Client: My target is the PTS system glucose-specific EIIA component: MGLFDKLKSLVSDDKKDTGTIEIIAPLSGEIVNIEDVPDVVFAEKIVGDGIAIKPTGNKMVAPVDGTIGKIFETNHAFSIESDSGVELFVHFGIDTVELKGEGFKRIAEEGQRVKVGDTVIEFDLPLLEEKAKSTLTPVVISNMDEIKELIKLSGSVTVGETPVIRIKK

My starting design is a 79-residue minibinder: DTAYERTLPGPERRRARIRRESLERLRHLGIRVMRNPIRGDGDDEAAFEAIAAIVEEIARLLEADDPAGVERVFRENFN

Predicted structure:
Amino acid sequence: MGLFDKLKSLVSDDKKDTGTIEIIAPLSGEIVNIEDVPDVVFAEKIVGDGIAIKPTGNKMVAPVDGTIGKIFETNHAFSIESDSGVELFVHFGIDTVELKGEGFKRIAEEGQRVKVGDTVIEFDLPLLEEKAKSTLTPVVISNMDEIKELIKLSGSVTVGETPVIRIKK
Amino acid sequence: DTAYERTLPGPERRRARIRRESLERLRHLGIRVMRNPIRGDGDDEAAFEAIAAIVEEIARLLEADDPAGVERVFRENFN
């Protein structure tokens, strides 16, 4: 590290990443393009833009520090607003409302303040792979009109650890 | 019209344009409907299911080549 880098580090630490927000994987799996989800509401970005995850784990966690909005009655989907004002919607699988809660266990509560990695919903992946139309899980930003840049990442992700999206407001 | 749409025969070009414009309208409206999930101002689950049902009806009307029906659904649900 040269002298300029040292000086820049000492001065810029207070100002770095003021416009960049990371969305962390709410569940483990493999990132899939949102356009490949077998549901027109998600694939055509009607309720927002983002990615999907092909799951490999057993829980959905908070992808940001923030506040849980809604947890759907059948426990397959939730909304969250980050402390930075990003509104997110996480919807496990496709047509999973039709399972009437089978395979899901609610852990968090609506209105709960959470940090990245706090468990929101647990799920039974073998059961859901058997019964759901698809387990592909959209992770979308529902306030896209407030977003200047959305950068989608790719590859394998670990719940609560790996970023999936970077945002500039 | 997009470059792709200009490659289509007249009736197909009109249908493709209506489909694209309908999807653009739905994106605008879906964003507005879903912006309330965090505030608790309404039932976010009911809002999501309502937009999903409207999208399915518009998709059905687009497949049936019924642009008057598409416009009516927009008028009735998002006025």
């Amino acid at each position: 590290m040269g002298l300029f880098d040292k000086l820049k580090s000492l001065v810029s630490d207070d100002k770095k990443d003021t416009g960049t927000i990371e969305i962390i994987a709410p569940l483990s799996g493999e990132i899939v393009n949102i356009e490949d989800v077998p549901d027109v509401v998600f694939a055509e970005k009607i309720v927002g833009d983002g990615i999907a995850i092909k799951p490999t784990g057993n829980k959905m966690v908070a992808p940001v520090d923030g506040t849980i909005g809604k947890i759907f009655e059948t426990n397959h989907a939730f909304s969250i607003e980050s402390d930075s004002g990003v509104e997110l919607f996480v919807h496990f699988g496709i047509d999973t409302v039709e399972l009437k809660g089978e395979g899901f266990k609610r852990i968090a509560e609506e209105g709960q303040r959470v940090k990245v990695g706090d468990t929101v919903i647990e799920f039974d992946l073998p059961l859901l792979e058997e019964k759901a139309k698809s387990t592909l899980t959209p992770v979308v930003i529902s306030n896209m009109d407030e977003i200047k840049e959305l950068i989608k990442l790719s590859g394998s992700v670990t719940v609560g650890e790996t970023p999936v999206i970077r945002i500039k407001k | 019209d997009t470059a792709y749409e200009r490659t289509l025969p007249g009736p197909e070009r009109r249908r493709a344009r209506i489909r694209r414009e309908s999807l653009e309208r739905l994106r605008h409206l879906g964003i507005r409907v879903m912006r309330n999930p965090i505030r608790g101002d309404g039932d976010d689950e009911a809002a999501f299911e309502a937009i999903a049902a409207i999208v399915e009806e518009i998709a059905r009307l687009l497949e049936a080549d019924d642009p008057a029906g598409v416009e009516r659904v927009f008028r009735e649900n998002f006025n």

How does it sit?

Consultant: All structures and outcomes here are computed, and none is confirmed by experiment. The binder presents helices 2 and 3. On helix 2, L23, L26 and R27 cover target E44 and I46, M34 meets target V47, F89 and S142, and R35 reaches an acidic loop. On helix 3, D44 and E45 lie near target K70, F72 and E73, F48 occupies a largely hydrophobic patch, and V55 rests on target V41 and I46.

Client: With that as the baseline, what does F48Y do?

Consultant: Binder F48 touches target V41, F42, V47, F72, F89 and H91. With tyrosine, the variant ranks far worse. No reliable binding pose emerges, but the added hydroxyl is probably hard to accommodate among these mostly nonpolar side chains.

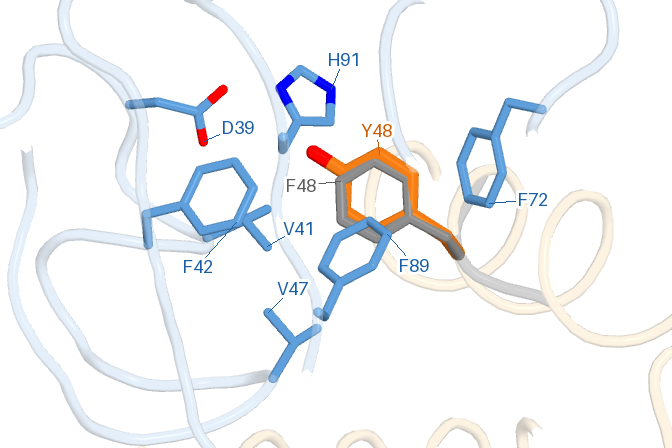
F48Y beside target F42, F72 and F89, with the old side chain gray, the new one orange and target residues blue. The close-ups each come from a single predicted structure, whose polar contacts are dashed; the text follows the consensus of the predictions, so the two can differ.

Client: What about R35S/F48W?

Consultant: Binder R35 touches target N143 and forms salt bridges with D145 and E146, while F48 fills the hydrophobic patch. Predicted affinity decreases sharply, and the binder's placement becomes uncertain. Tryptophan may be too bulky, though serine also gives up the salt bridges.

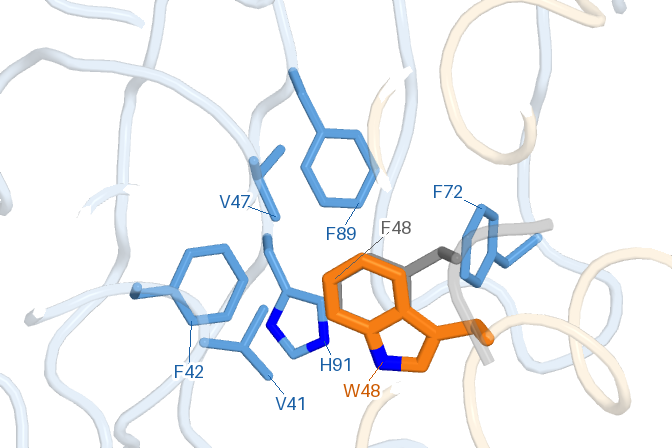
F48W with target F42, F72, F89 and H91.

Client: And R35V/F48I?

Consultant: These replace the same residues, facing the acidic loop and the patch. The pair is computed to be highly unfavorable, with no dependable pose. Branched isoleucine may substitute poorly for a flat ring, but the two effects cannot be separated.

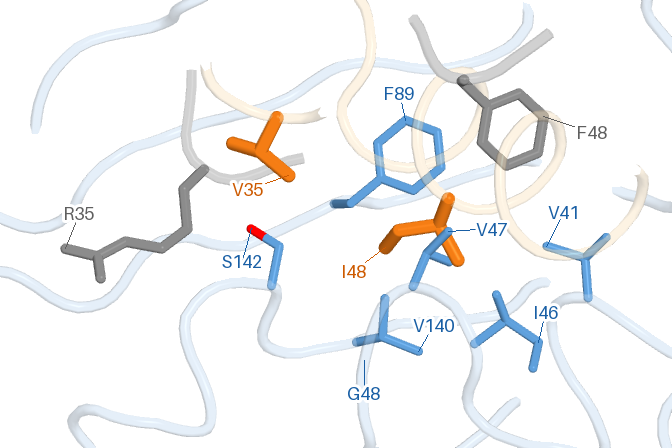
R35V/F48I laid onto the earlier design's pose, with target V47, F89 and S142.

Client: How does R27I fare?

Consultant: Binder R27 forms a salt bridge with target E44, hydrogen-bonds to its backbone and leans on target I46. The modelled interface deteriorates severely, leaving no trustworthy arrangement. Isoleucine's side chain can make neither polar interaction, which likely removes an anchor.

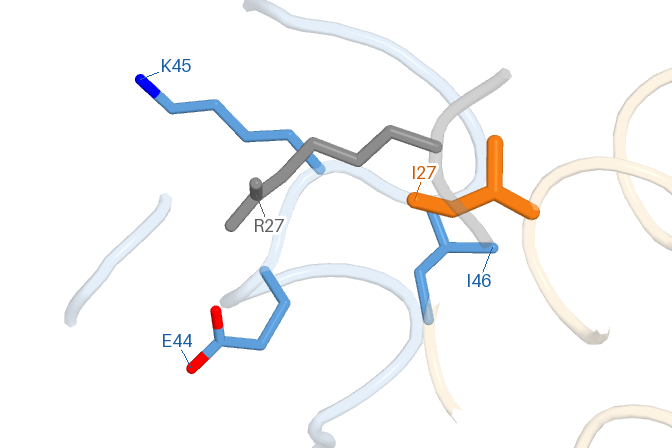
R27I with target E44, K45 and I46.

Client: What happens with D44A?

Consultant: Binder D44 rests against target K70. This variant ranks far better and becomes the baseline. Alanine only grazes target K70, F72 and S79, so new contacts hardly explain the gain. Aspartate makes no salt bridge with that lysine, so removing it may avoid the cost of shielding an unpaired charge from water.

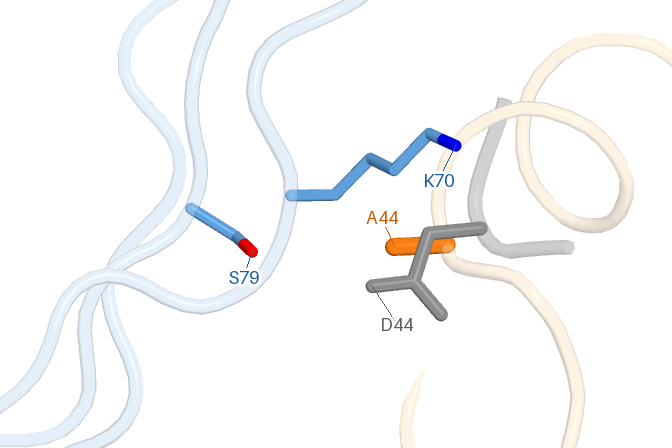
D44A with target K70 and S79.

Client: And I31R on that background?

Consultant: Binder I31 touches target D145. Predicted affinity increases, so I31R is carried forward with D44A. Arginine still contacts D145, without a salt bridge, but its charge plausibly suits the acidic surroundings. Elsewhere, binder R39 gains contact with target E87, binder A44 with target F72, and the backbone of binder G40 bonds to target K70. Binder E45 also eases away from the like charge of target E73.

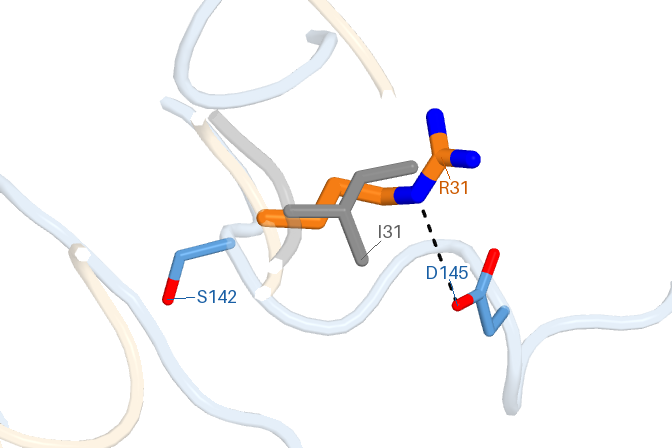
I31R with target S142 and D145.

Client: What does R19N/E45F do?

Consultant: In this baseline, binder R19 forms a salt bridge with target E44. Binder E45 touches target F72, T74 and V97, hydrogen-bonding to the E73 and T74 backbone and the T74 side chain. The variant ranks much worse. N19 has no stable partner, and F45 keeps contact with F72 and V97 but loses the hydrogen bonds. Either polar loss could be responsible.

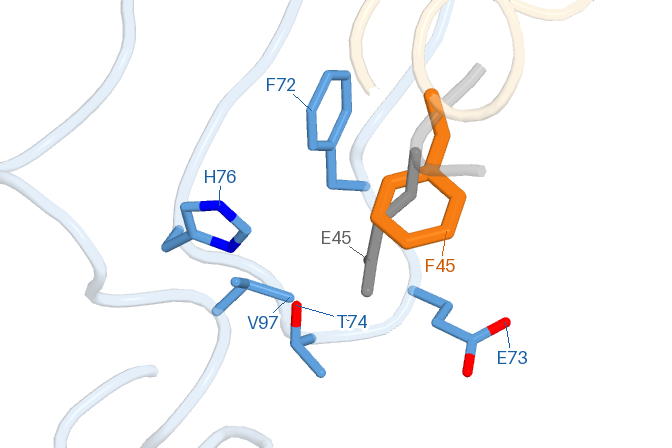
E45F with target F72, E73, T74 and V97.

Client: What about E45K alone?

Consultant: Binder E45 holds that same target loop, F72 to T74. Reversing its charge is computed to be strongly unfavorable. Lysine merely brushes target E73. Although a positive charge looks attractive beside E73, the loop probably needs a hydrogen-bond acceptor, which lysine's side chain lacks.

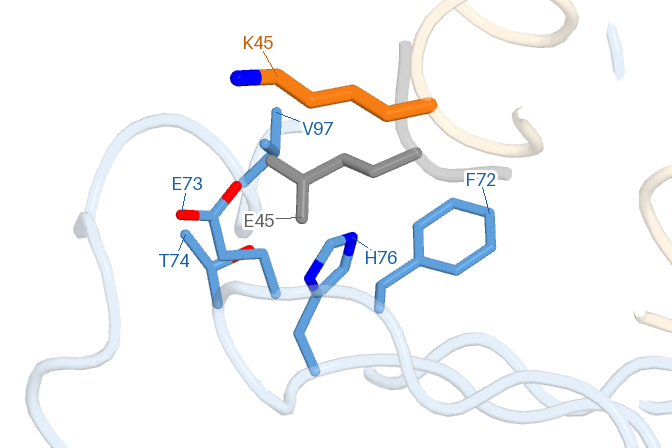
E45K with target F72, E73 and T74.

Client: How about R35H?

Consultant: Binder R35 now forms salt bridges with target E87 and E146. Predicted affinity is essentially unchanged, and the baseline keeps arginine. Histidine hydrogen-bonds to E87 instead, suggesting that those bridges add little beyond a simple polar contact.

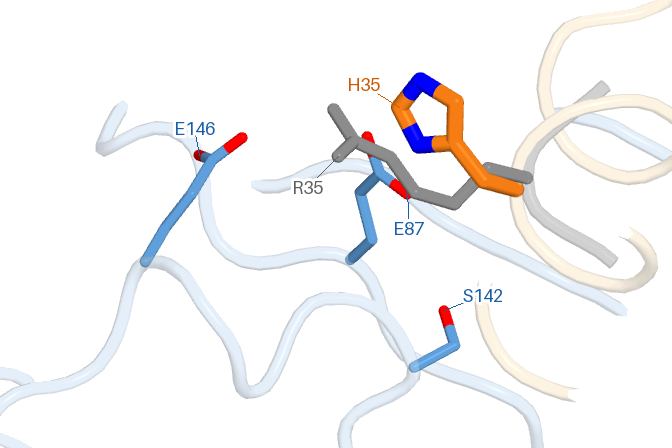
R35H with target E87, S142 and E146.

Client: And M34V/F48Q?

Consultant: Binder M34 lies against target V47, part of the patch that binder F48 occupies. The modelled interface deteriorates greatly, and the binder cannot be placed with confidence. Polar glutamine probably suits the patch poorly, while the shorter valine may add to the loss.

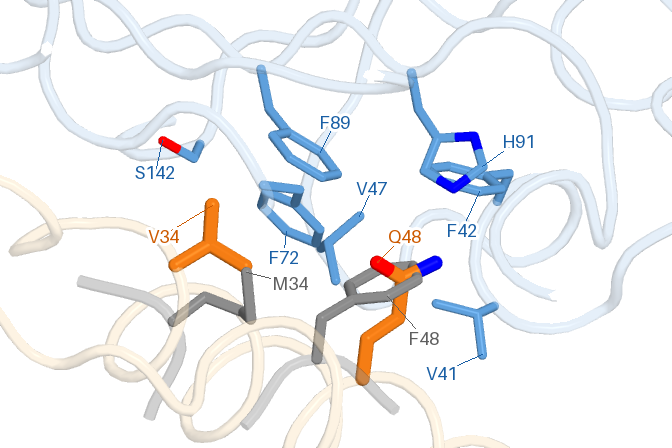
M34V/F48Q with target F42, V47, F72 and F89.

Client: What comes of R31K/E45V?

Consultant: Binder R31 contacts target D145, and binder E45 bonds to target E73 and T74. This variant ranks worse. K31 gains a salt bridge with D145, but V45 touches only target F72. The lost hydrogen bonds are again a likely cost, though lysine's separate effect is unknown.

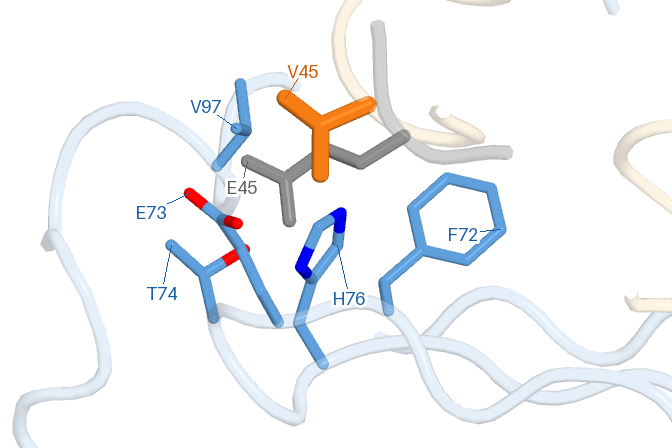
E45V with target F72, E73 and T74.

Client: What about R27N/R31M?

Consultant: Binder R27 holds target E44 and I46, while R31 sits against target D145. Predicted affinity decreases. N27 hydrogen-bonds to the backbone of target E44 and K45. M31 makes a backbone hydrogen bond with target I46 and touches V47, G48 and M144. These additions may not repay the lost E44 salt bridge, or the removal of two positive charges facing an acidic surface.

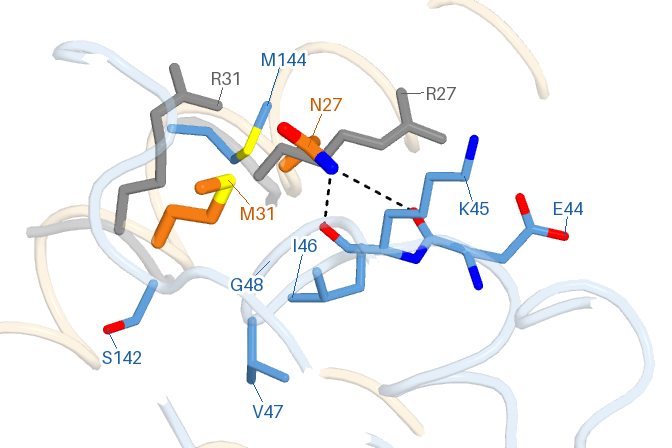
R27N/R31M with target E44, K45, I46 and M144.

Client: How does F48R compare?

Consultant: Binder F48 sits among the target's valines and aromatic rings. The mutation is computed to be unfavorable. Arginine forms salt bridges with target D39 and D95 but retains only V41 from the patch. Those bridges may soften the loss, yet apparently cannot replace the ring's packing.

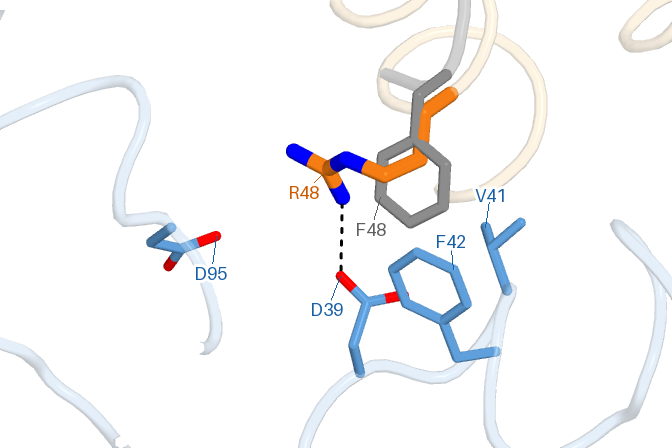
F48R with the old binder laid onto the new pose, showing target D39, V41, F42 and D95.

Client: And M34E?

Consultant: Binder M34 contacts target V47. With glutamate, predicted affinity decreases steeply. E34 sits close to target E87, so the mutation probably trades hydrophobic contact for charge repulsion.

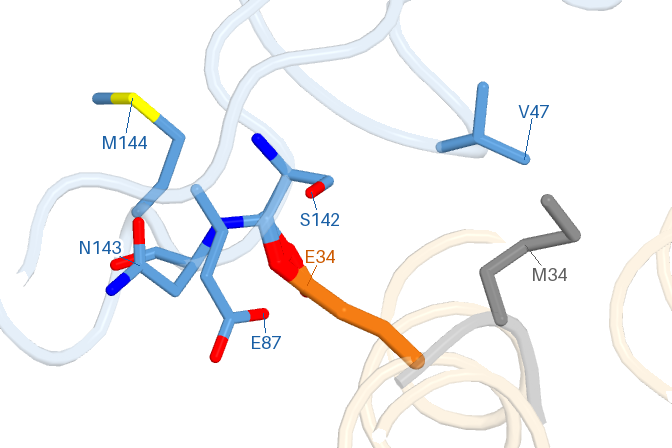
M34E with target V47, E87 and S142.

Client: What does L23F do?

Consultant: Binder L23 rests on target E44. The variant ranks about level with the baseline, so leucine stays. Phenylalanine also reaches target V40, but that extra contact seems to bring no net benefit.

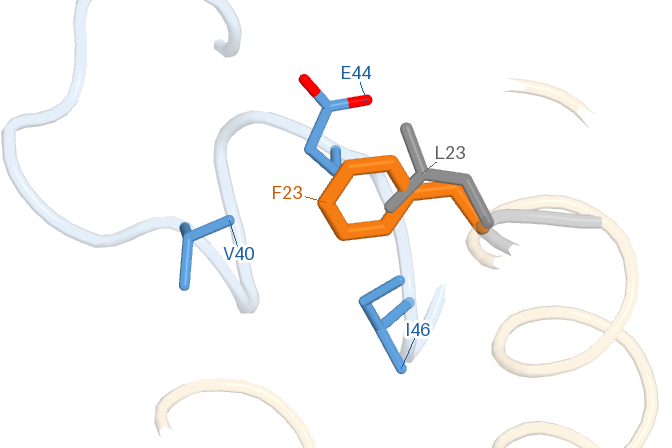
L23F with target V40, E44 and I46.

Client: And P37M/E56R?

Consultant: Binder P37 scarcely reaches target K70, and binder E56 lies near the like-charged target D39. The modelled interface improves, and both mutations are kept. M37 settles against target F72, while R56 forms a salt bridge with D39 and touches target V41, although binder R35 and R39 lose salt bridges. Added packing and turning repulsion into attraction could both help, but neither mutation is assessed alone.

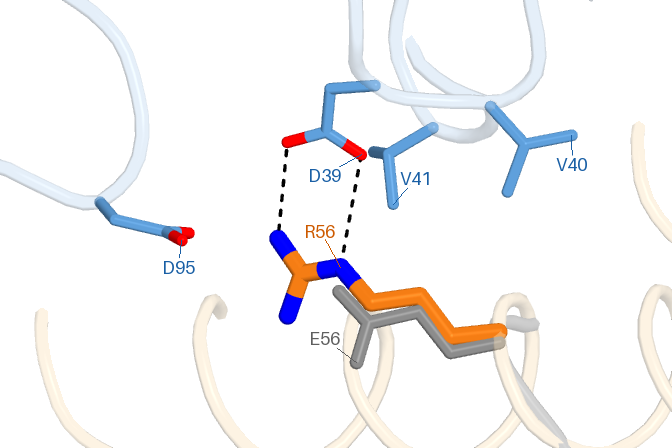
E56R with target D39, V40, V41 and D95.

Client: Which design is best overall?

Consultant: The one carrying I31R/P37M/D44A/E56R, which ranks far better than the start and has a confidently predicted interface: DTAYERTLPGPERRRARIRRESLERLRHLGRRVMRNMIRGDGDAEAAFEAIAAIVREIARLLEADDPAGVERVFRENFN

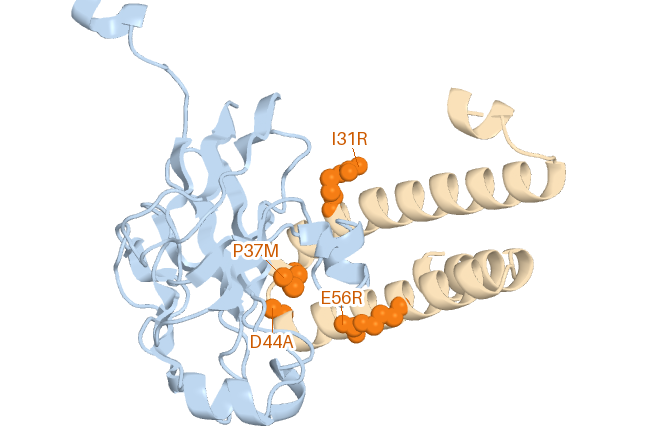
The whole final complex, with the target pale blue, the binder pale orange and side chains that differ from the start as orange spheres.

Client: So what does this target want from a binder?

Consultant: The predictions favor a hydrophobic center ringed by well-matched polar contacts. At binder position 48, they prefer phenylalanine against target F42, V47, F72, F89 and H91, since every variant replacing it ranks lower. They also favor methionine at 34 beside target V47, arginine at 27 paired with target E44, and glutamate at 45 accepting hydrogen bonds from target E73 and T74.

Around these, they favor a small neutral residue at 44, arginine at 31 near target D145 and, taken together, methionine at 37 and arginine at 56. Positions 23 and 35 tolerate the single mutations tried. They argue against polar groups in the central patch and against acids at 34 or 44, but also against adding positive charge indiscriminately: at 45, specific hydrogen bonds appear to matter more than the target's nearby negative charge.